The target was a xylose isomerase-like TIM barrel domain-containing protein from Eubacteriales.

Target sequence: MKVTEVEYIVQWAGEHRSYEQKYKEQICFHMCGLFGMDSINCGLMENYSVEHTAQRLRELCYRAGKYTIGVEPMPYSGLPDVKKAWAVVQAAGCDNAKLLLDSWHCVRADQPLDLSVLEGLPAEKIVST

Starting nanobody, numbered sequentially along the chain: QVQLAESGGGLVQPGGSLRLSCSASGGTFINYAFGWYRQAPGKQRELVASILKARFGGTNYADSVKGRFTISRDNVEKRVYLEMNNLKPEDTAVYYCNAADYYYDYWGQGTQVTVSS

Folding the sequences together gives this model.
Amino acid sequence: MKVTEVEYIVQWAGEHRSYEQKYKEQICFHMCGLFGMDSINCGLMENYSVEHTAQRLRELCYRAGKYTIGVEPMPYSGLPDVKKAWAVVQAAGCDNAKLLLDSWHCVRADQPLDLSVLEGLPAEKIVST
Amino acid sequence: QVQLAESGGGLVQPGGSLRLSCSASGGTFINYAFGWYRQAPGKQRELVASILKARFGGTNYADSVKGRFTISRDNVEKRVYLEMNNLKPEDTAVYYCNAADYYYDYWGQGTQVTVSS
Repeated sequence: MKVTEVEYIVQWAGEHRSYEQKYKEQICFHMCGLFGMDSINCGLMENYSVEHTAQRLRELCYRAGKYTIGVEPMPYSGLPDVKKAWAVVQAAGCDNAKLLLDSWHCVRADQPLDLSVLEGLPAEKIVST
Repeated sequence: QVQLAESGGGLVQPGGSLRLSCSASGGTFINYAFGWYRQAPGKQRELVASILKARFGGTNYADSVKGRFTISRDNVEKRVYLEMNNLKPEDTAVYYCNAADYYYDYWGQGTQVTVSS
């Protein structure tokens, strides 16, 4: 079985990171080392500003070191769409942060995906599943 | 394409309970987040409760329903539920099930909930 990414980091943008959250991050980093994987996905339930979230993403990316952080948008979450998730990735300015998109929705959508938000995006800043 | 159908609405006295059900067919159920919305006459449709994709597992509630309403999902039967307890007249509305991904919303036709003595 080939494992290409580790899931999943949450609650990384709060004012205080709980012991449980810190422990889960360490497990994710450890699993990347054990299995030779190079990326970890994250999502965010709580709603924060782009600026606040970007600062916390920079901190997460620093903790991740060489591992890539895939930021996933999710309806009804603190990163509800591609526009906000990309704004956060862009504002963070981390070499190891990317926007994670589910290719199933991009291909199977009955209505064309609005790709204008993706115009000018470097391909290396997008991860597809 | 996912298709949604709500059921379980009706007339109930203040303080009573109802359980709404939303069946989902088509599409891949576990890939959607779901929401329950409501719309009273003359008011804007408002989000009541939401539940994220199965692998995330989170829920959110409007302040007006916290502690009284519970959203849940059954990934095997492909259903989303809204358990409504201690119902009040201001909960009277048409309730809609929503399935959402990055860009698309899919809506049911709604089920009427009326709280009246």

All structures, and all judgments of whether a change strengthened, weakened or preserved binding, were computed rather than measured.

The first variant paired G35R in CDR1 with R55M in CDR2, and the prediction for binding was unfavorable. The binder's G35 had only grazed target Y76, while its R55 had formed salt bridges with target E7 and E72. The variant could not be placed reliably on the target. Crowding by the new arginine and the loss of charge pairing were both plausible causes. The starting sequence remained the working design.

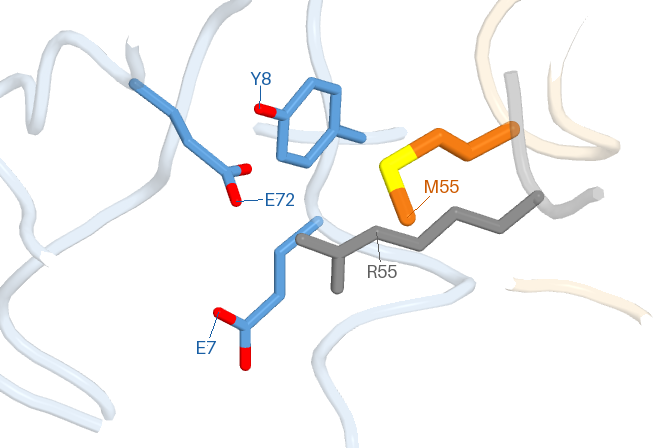
R55M near target E7, Y8 and E72, with the old side chain in gray, the new one in orange and the target's residues in blue. These views use one predicted model apiece and draw its polar contacts as dashes; the discussion ignores those that don't recur across predictions.

With Y102W in CDR3, the predicted interaction with the target benefited. The tyrosine had rested against target P73, L101 and D102. Tryptophan kept the contacts with L101 and D102, including a hydrogen bond to the D102 backbone, and traded P73 for V82, which binder Y103 released. Binder K53 also gained a salt bridge to target D102, and F56 reached target V10 and L44. The larger ring may have suited this mostly nonpolar patch better. Y102W entered the working design.

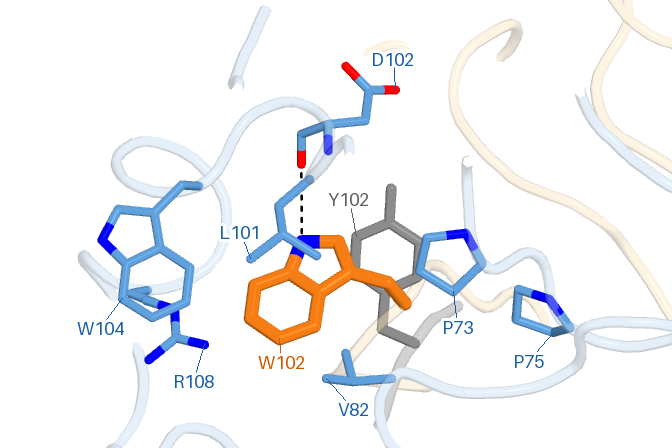
Y102W among target P73, V82, L101 and D102.

Swapping in N31G in CDR1 together with the reversion W102Y gave a weaker predicted binder. Position 31 was marginal either way, brushing target D102 as asparagine and H105 as glycine. The restored tyrosine touched P73 as well as the tryptophan's partners, but binder Y103 lost a hydrogen bond to the backbone of target D114. The decline agreed with the previous result, although the glycine may have contributed. Neither change was kept.

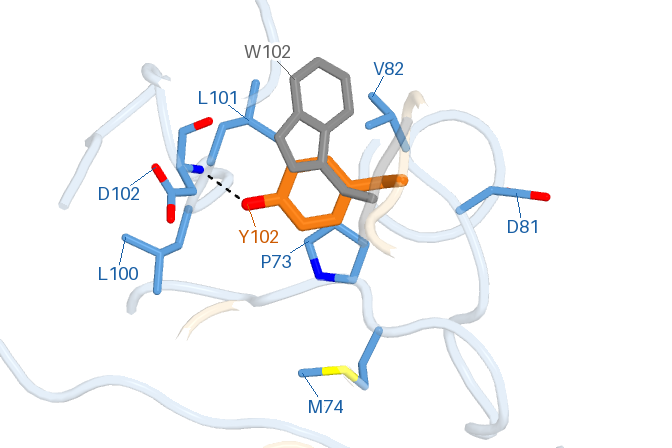
W102Y beside target P73, V82, L101 and D102.

As far as predicted binding went, S50F in CDR2 was severely detrimental. The binder's small serine had lain against target Y76, a loop residue also contacted by framework residues Y37 and L47. With phenylalanine there, no dependable model of the complex emerged. The added ring probably claimed space that Y76 needed, and serine was retained.

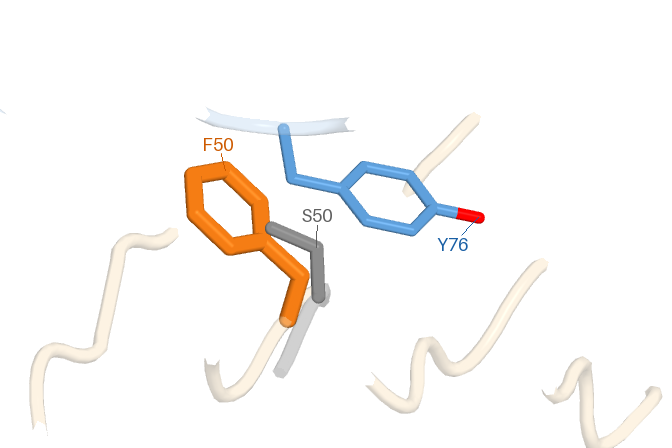
S50F next to target Y76.

When the binder carried N98F and Y104T, both in CDR3, its predicted affinity fell steeply. N98 had hydrogen-bonded to target Y76, which a phenylalanine side chain cannot do. Y104 had leaned on target Q111 and hydrogen-bonded to the backbone of Q111 and P112, and threonine offered much less surface. The variant had no well-defined binding position, so the blame could not be divided. Both changes were dropped.

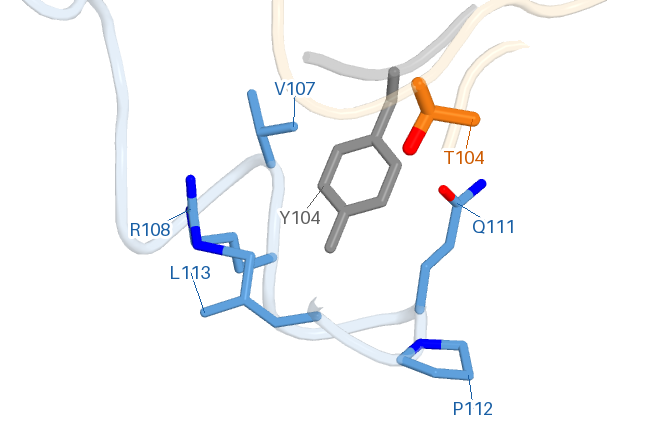
Y104T near target Q111 and P112, with the variant laid onto the earlier design's pose.

When L52W was introduced into CDR2, modelled binding weakened greatly. The leucine had nestled among target M45, M74, Y76 and S77, and the tryptophan variant could not be positioned with any certainty. A rigid double ring was presumably a poor match for a site that accommodated a compact aliphatic side chain. The working design kept L52.

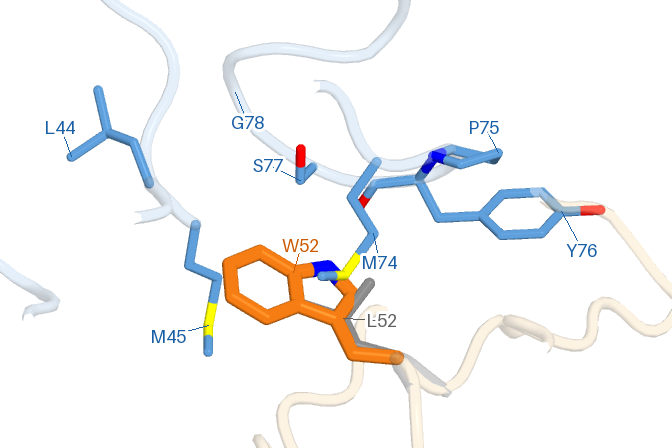
L52W among target M45, M74, Y76 and S77, with the variant superimposed on the earlier design's pose.

For A33N in CDR1 combined with Y106K in CDR3, the forecast was strongly unfavorable. The binder's A33 had sat against target Y76, whereas Y106 had scarcely reached target Q111. No trustworthy complex was obtained. Putting a larger, polar group beside Y76 seemed the likelier cause, but the changes were not tested apart, and neither was adopted.

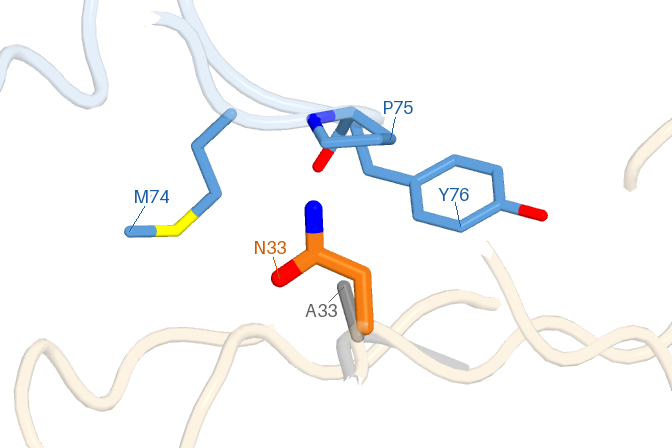
A33N near target M74, P75 and Y76, with the variant overlaid on the earlier design's pose.

The computed interaction between the target and the D101T variant, altered in CDR3, improved. In the working design, the aspartate had made only glancing contact with target P75. Threonine settled against target H105, and the neighboring binder residues W102 and Y103 both reached target C106. Y103 also traded target V117 for L115, while binder K53 lost its salt bridge to D102. A small, uncharged side chain may have let the loop sit better against the helix bearing H105 and C106. D101T was carried forward.

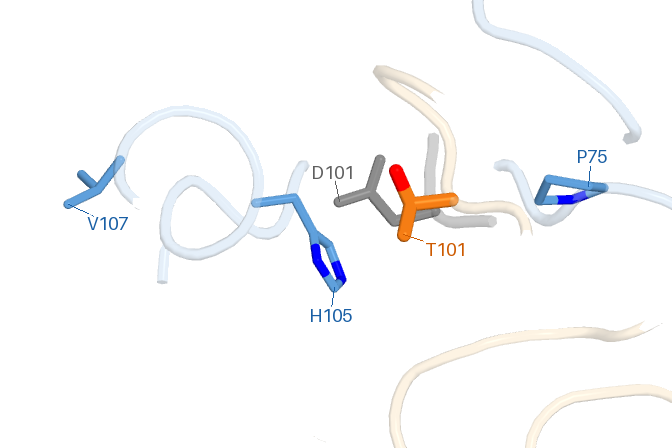
D101T beside target P75, H105 and V107.

Substituting S50F along with Y106N left a far weaker predicted binder, with no credible placement on the target. The binder's Y106 had only skimmed target R108, A109 and D110, while S50 lay directly against Y76. Since S50F alone had already been disruptive, the result required no additional effect from Y106N. The pair was discarded.

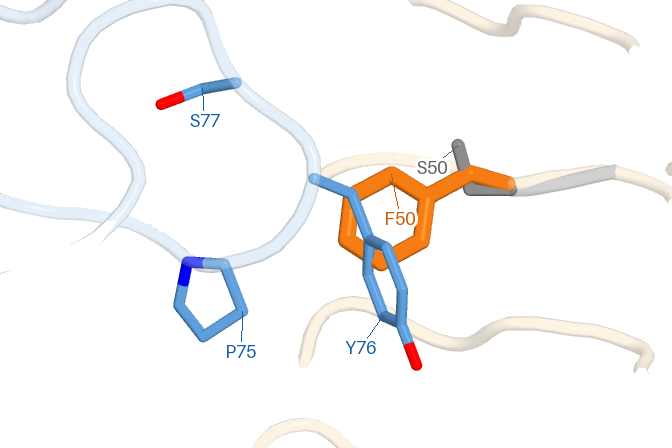
S50F near target P75, Y76 and S77, with the variant laid onto the earlier design's pose.

For binding to the target, S50W was predicted to be highly detrimental. It replaced the serine adjoining target Y76 with the largest side chain available, and again the binding arrangement could not be established. This supported the inference that position 50 had little room to spare. The working design was unchanged.

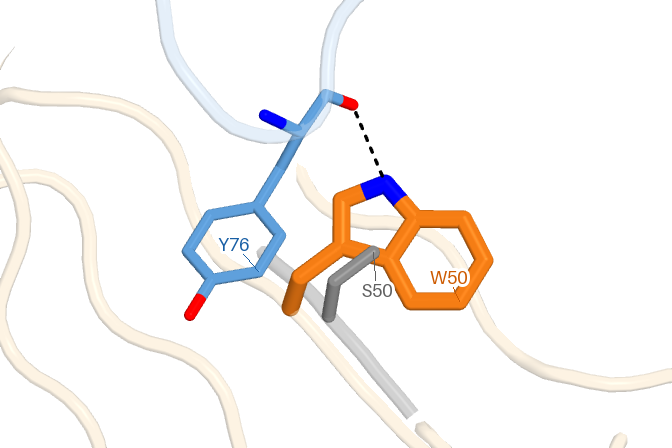
S50W next to target Y76.

With the binder carrying S50L and L52I, expected affinity dropped sharply, and no convincing complex formed in the model. Leucine added bulk where serine had met target Y76. Isoleucine preserved the size of L52 but moved its branch toward the backbone, which could have spoiled the fit against target M45, M74, Y76 and S77. Either change might have been responsible, and both were set aside.

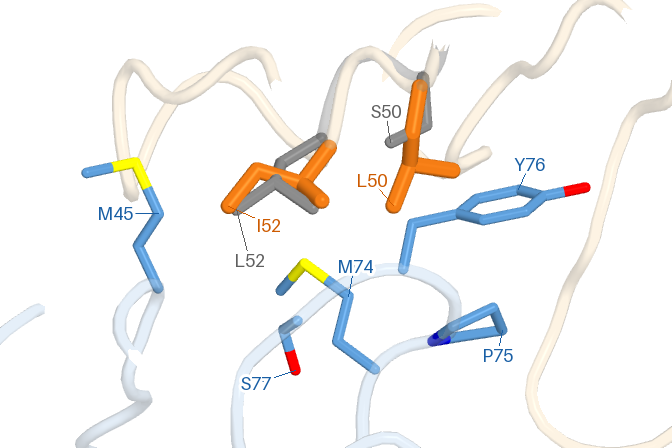
L52I and S50L near target M45, M74, Y76 and S77, with the variant superimposed on the earlier design's pose.

Once S50T and the CDR3 change A100L were introduced, predicted binding became much weaker. The binder's S50 and A100 had contacted the adjacent target residues Y76 and P75, respectively. Both replacements were larger, and the variant's position on the target was left uncertain. Crowding of this loop was a reasonable explanation, though it did not show that threonine's extra methyl group alone was too much. Neither change was retained.

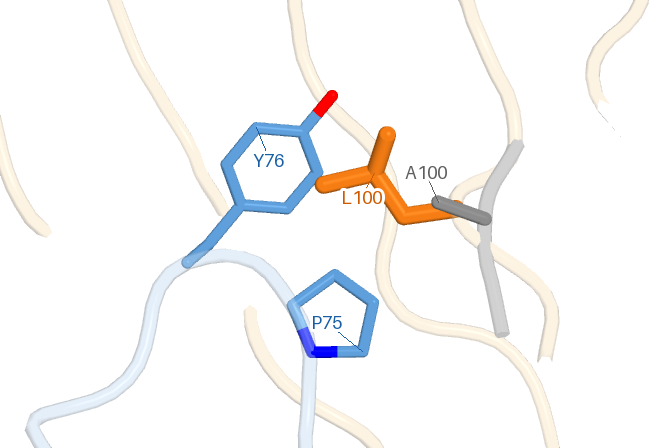
A100L beside target P75 and Y76, with the variant overlaid on the earlier design's pose.

The prediction for L52Y against the target was very unfavorable. Tyrosine kept the leucine's contacts with target M45, Y76 and S77 and added a hydrogen bond to the Y76 backbone, but it lost M74. Binder Y37 no longer hydrogen-bonded to Y76, and R55 lost its salt bridge to target E7. New polar contacts, including one from binder T28 to target W104, evidently did not compensate. The ring may have disturbed the seating of Y76, and leucine stayed.

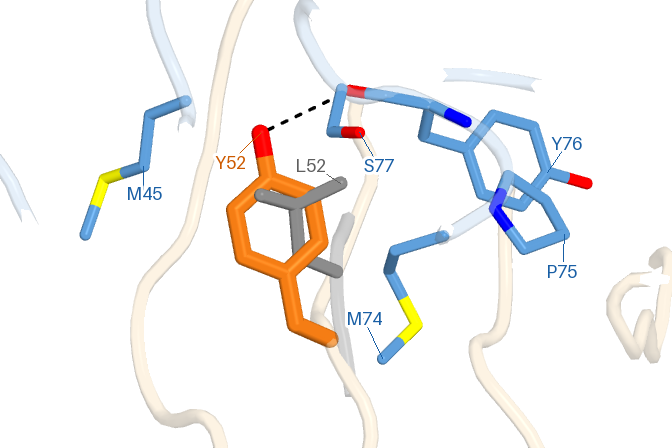
L52Y among target M45, M74, Y76 and S77.

The modelled interaction suffered in the T101E variant. Glutamate preserved threonine's contact with target H105 and even added a hydrogen bond to it. Elsewhere, binder L52 lost target M74, Q1 lost D110, and R55 shifted from E7 toward E5. The local contacts did not explain the decline, but both acidic residues had now fared worse than threonine, suggesting that negative charge was unwelcome here. T101 was kept.

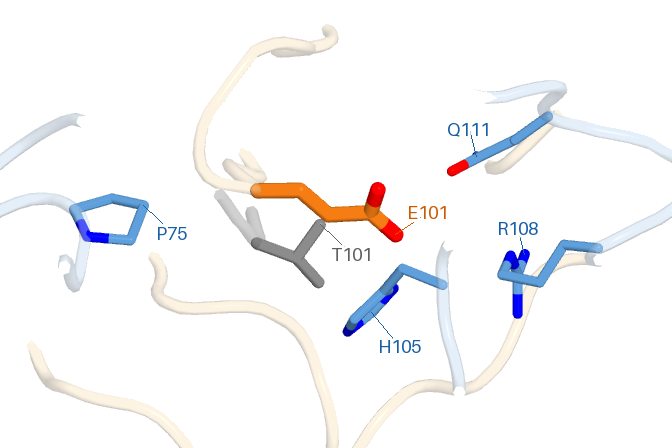
T101E near target H105, R108 and Q111.

Exchanging glycine for proline in G35P produced a much poorer predicted binder, whose binding position could not be determined. G35 had made only faint contact with target Y76, so there was little direct interaction to lose. Proline adds bulk, restricts the backbone and removes an amide hydrogen, and may have distorted the binder's strand beside Y76. The change was rejected.

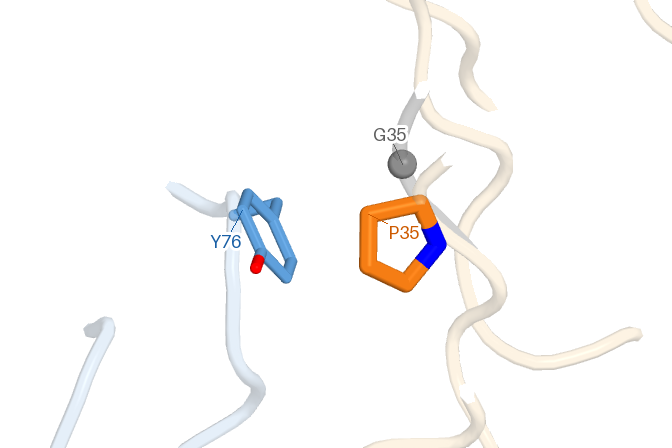
G35P next to target Y76.

In terms of computed binding, L52F was detrimental, though less so than tyrosine or tryptophan had been. Phenylalanine retained all the leucine's partners, target M45, M74, Y76 and S77. Binder N31 gained a backbone hydrogen bond to target H105, and K53 a salt bridge to D102. As with L52Y, however, the hydrogen bond from binder Y37 to target Y76 disappeared, again suggesting that a ring here unsettled Y76. The working design kept leucine.

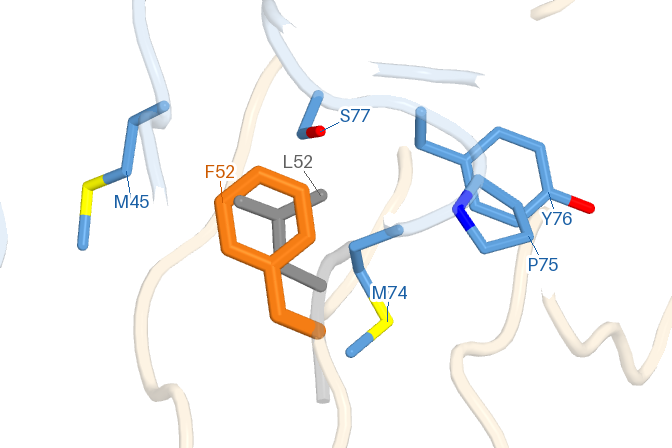
L52F among target M45, M74, Y76 and S77.

When the binder carried K53P and R55Y in CDR2, its predicted affinity rose greatly. K53 had formed a salt bridge with target E72, and R55 one with E7, and both bridges were lost. Proline kept the lysine's contact with target M74, while tyrosine kept the arginine's contact with Y8 and hydrogen-bonded to E72. Binder F56 took over target S77 from L52. Proline may have stiffened the loop, and tyrosine may have served an aromatic and an acidic neighbor at once, but their contributions were not separated. Both joined the working design.

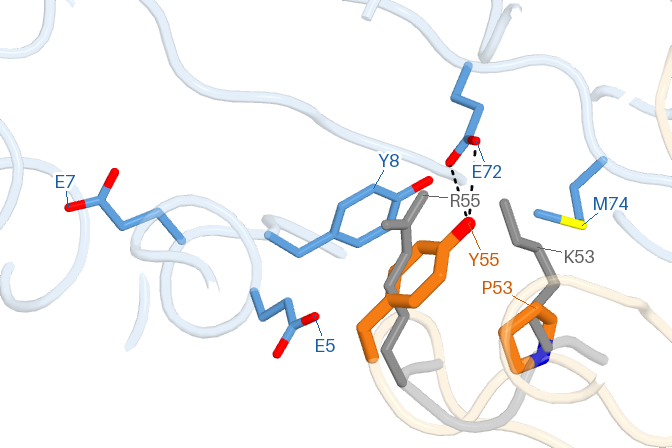
R55Y and K53P near target E7, Y8, E72 and M74.

When W102Y and D105N were introduced into CDR3, predicted binding stayed about the same. Tyrosine preserved the tryptophan's contacts with target P73, V82 and L101 and the hydrogen bond to the D102 backbone, losing only C106. Binder position 105 had no lasting target contact as either residue. Tryptophan's earlier advantage may have depended on the surrounding sequence, or D105N may have offset its loss. The working design stood.

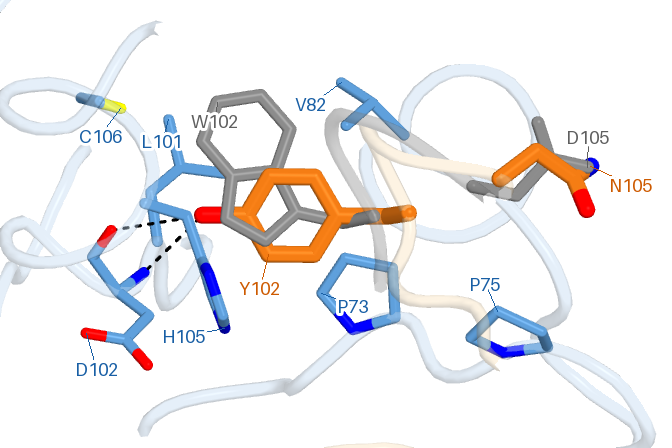
W102Y and D105N, shown with target P73, V82, L101, D102 and C106.

The best design overall therefore carried K53P, R55Y, D101T and Y102W. It was predicted to bind far better than the starting nanobody, and its interface was modelled with confidence.

Final sequence: QVQLAESGGGLVQPGGSLRLSCSASGGTFINYAFGWYRQAPGKQRELVASILPAYFGGTNYADSVKGRFTISRDNVEKRVYLEMNNLKPEDTAVYYCNAATWYYDYWGQGTQVTVSS

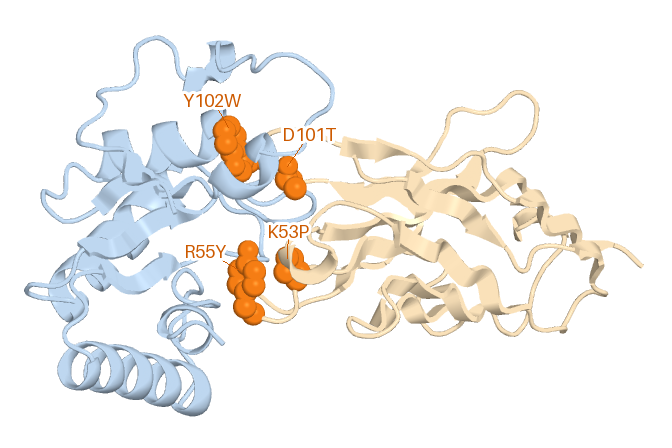
The whole final complex, with the target in pale blue, the binder in pale orange and the side chains that differ from the start as orange spheres.

Taken together, the predictions favored a binder that closely enclosed the target loop from M74 to S77, especially Y76. Binder Y37, N60 and N98 supplied hydrogen bonds to that tyrosine, L47 lay against it, and positions 33, 35, 50 and 100 stayed small. The evidence against bulk was clearest at position 50, since the enlargements at 33 and 100 came only in pairs. Position 52 did best with leucine, against target M45 and M74.

On one flank, the predictions favored proline at binder position 53 together with tyrosine at 55 over the original charged pair, with F56 spanning target Y8, M45 and M74. On the other, they favored a small, neutral threonine at 101 against target H105 and an aromatic residue at 102 against P73, V82 and L101, with tryptophan matching or bettering tyrosine. Binder Y103 and Y104 extended the interface along target Q111 to L115.

The changes to avoid, according to the predictions, were large side chains at binder position 50, aromatic rings at 52, proline at 35 and acidic residues at 101. An added hydrogen bond or salt bridge was no guarantee of improvement, particularly when it came at the expense of the fit around target Y76.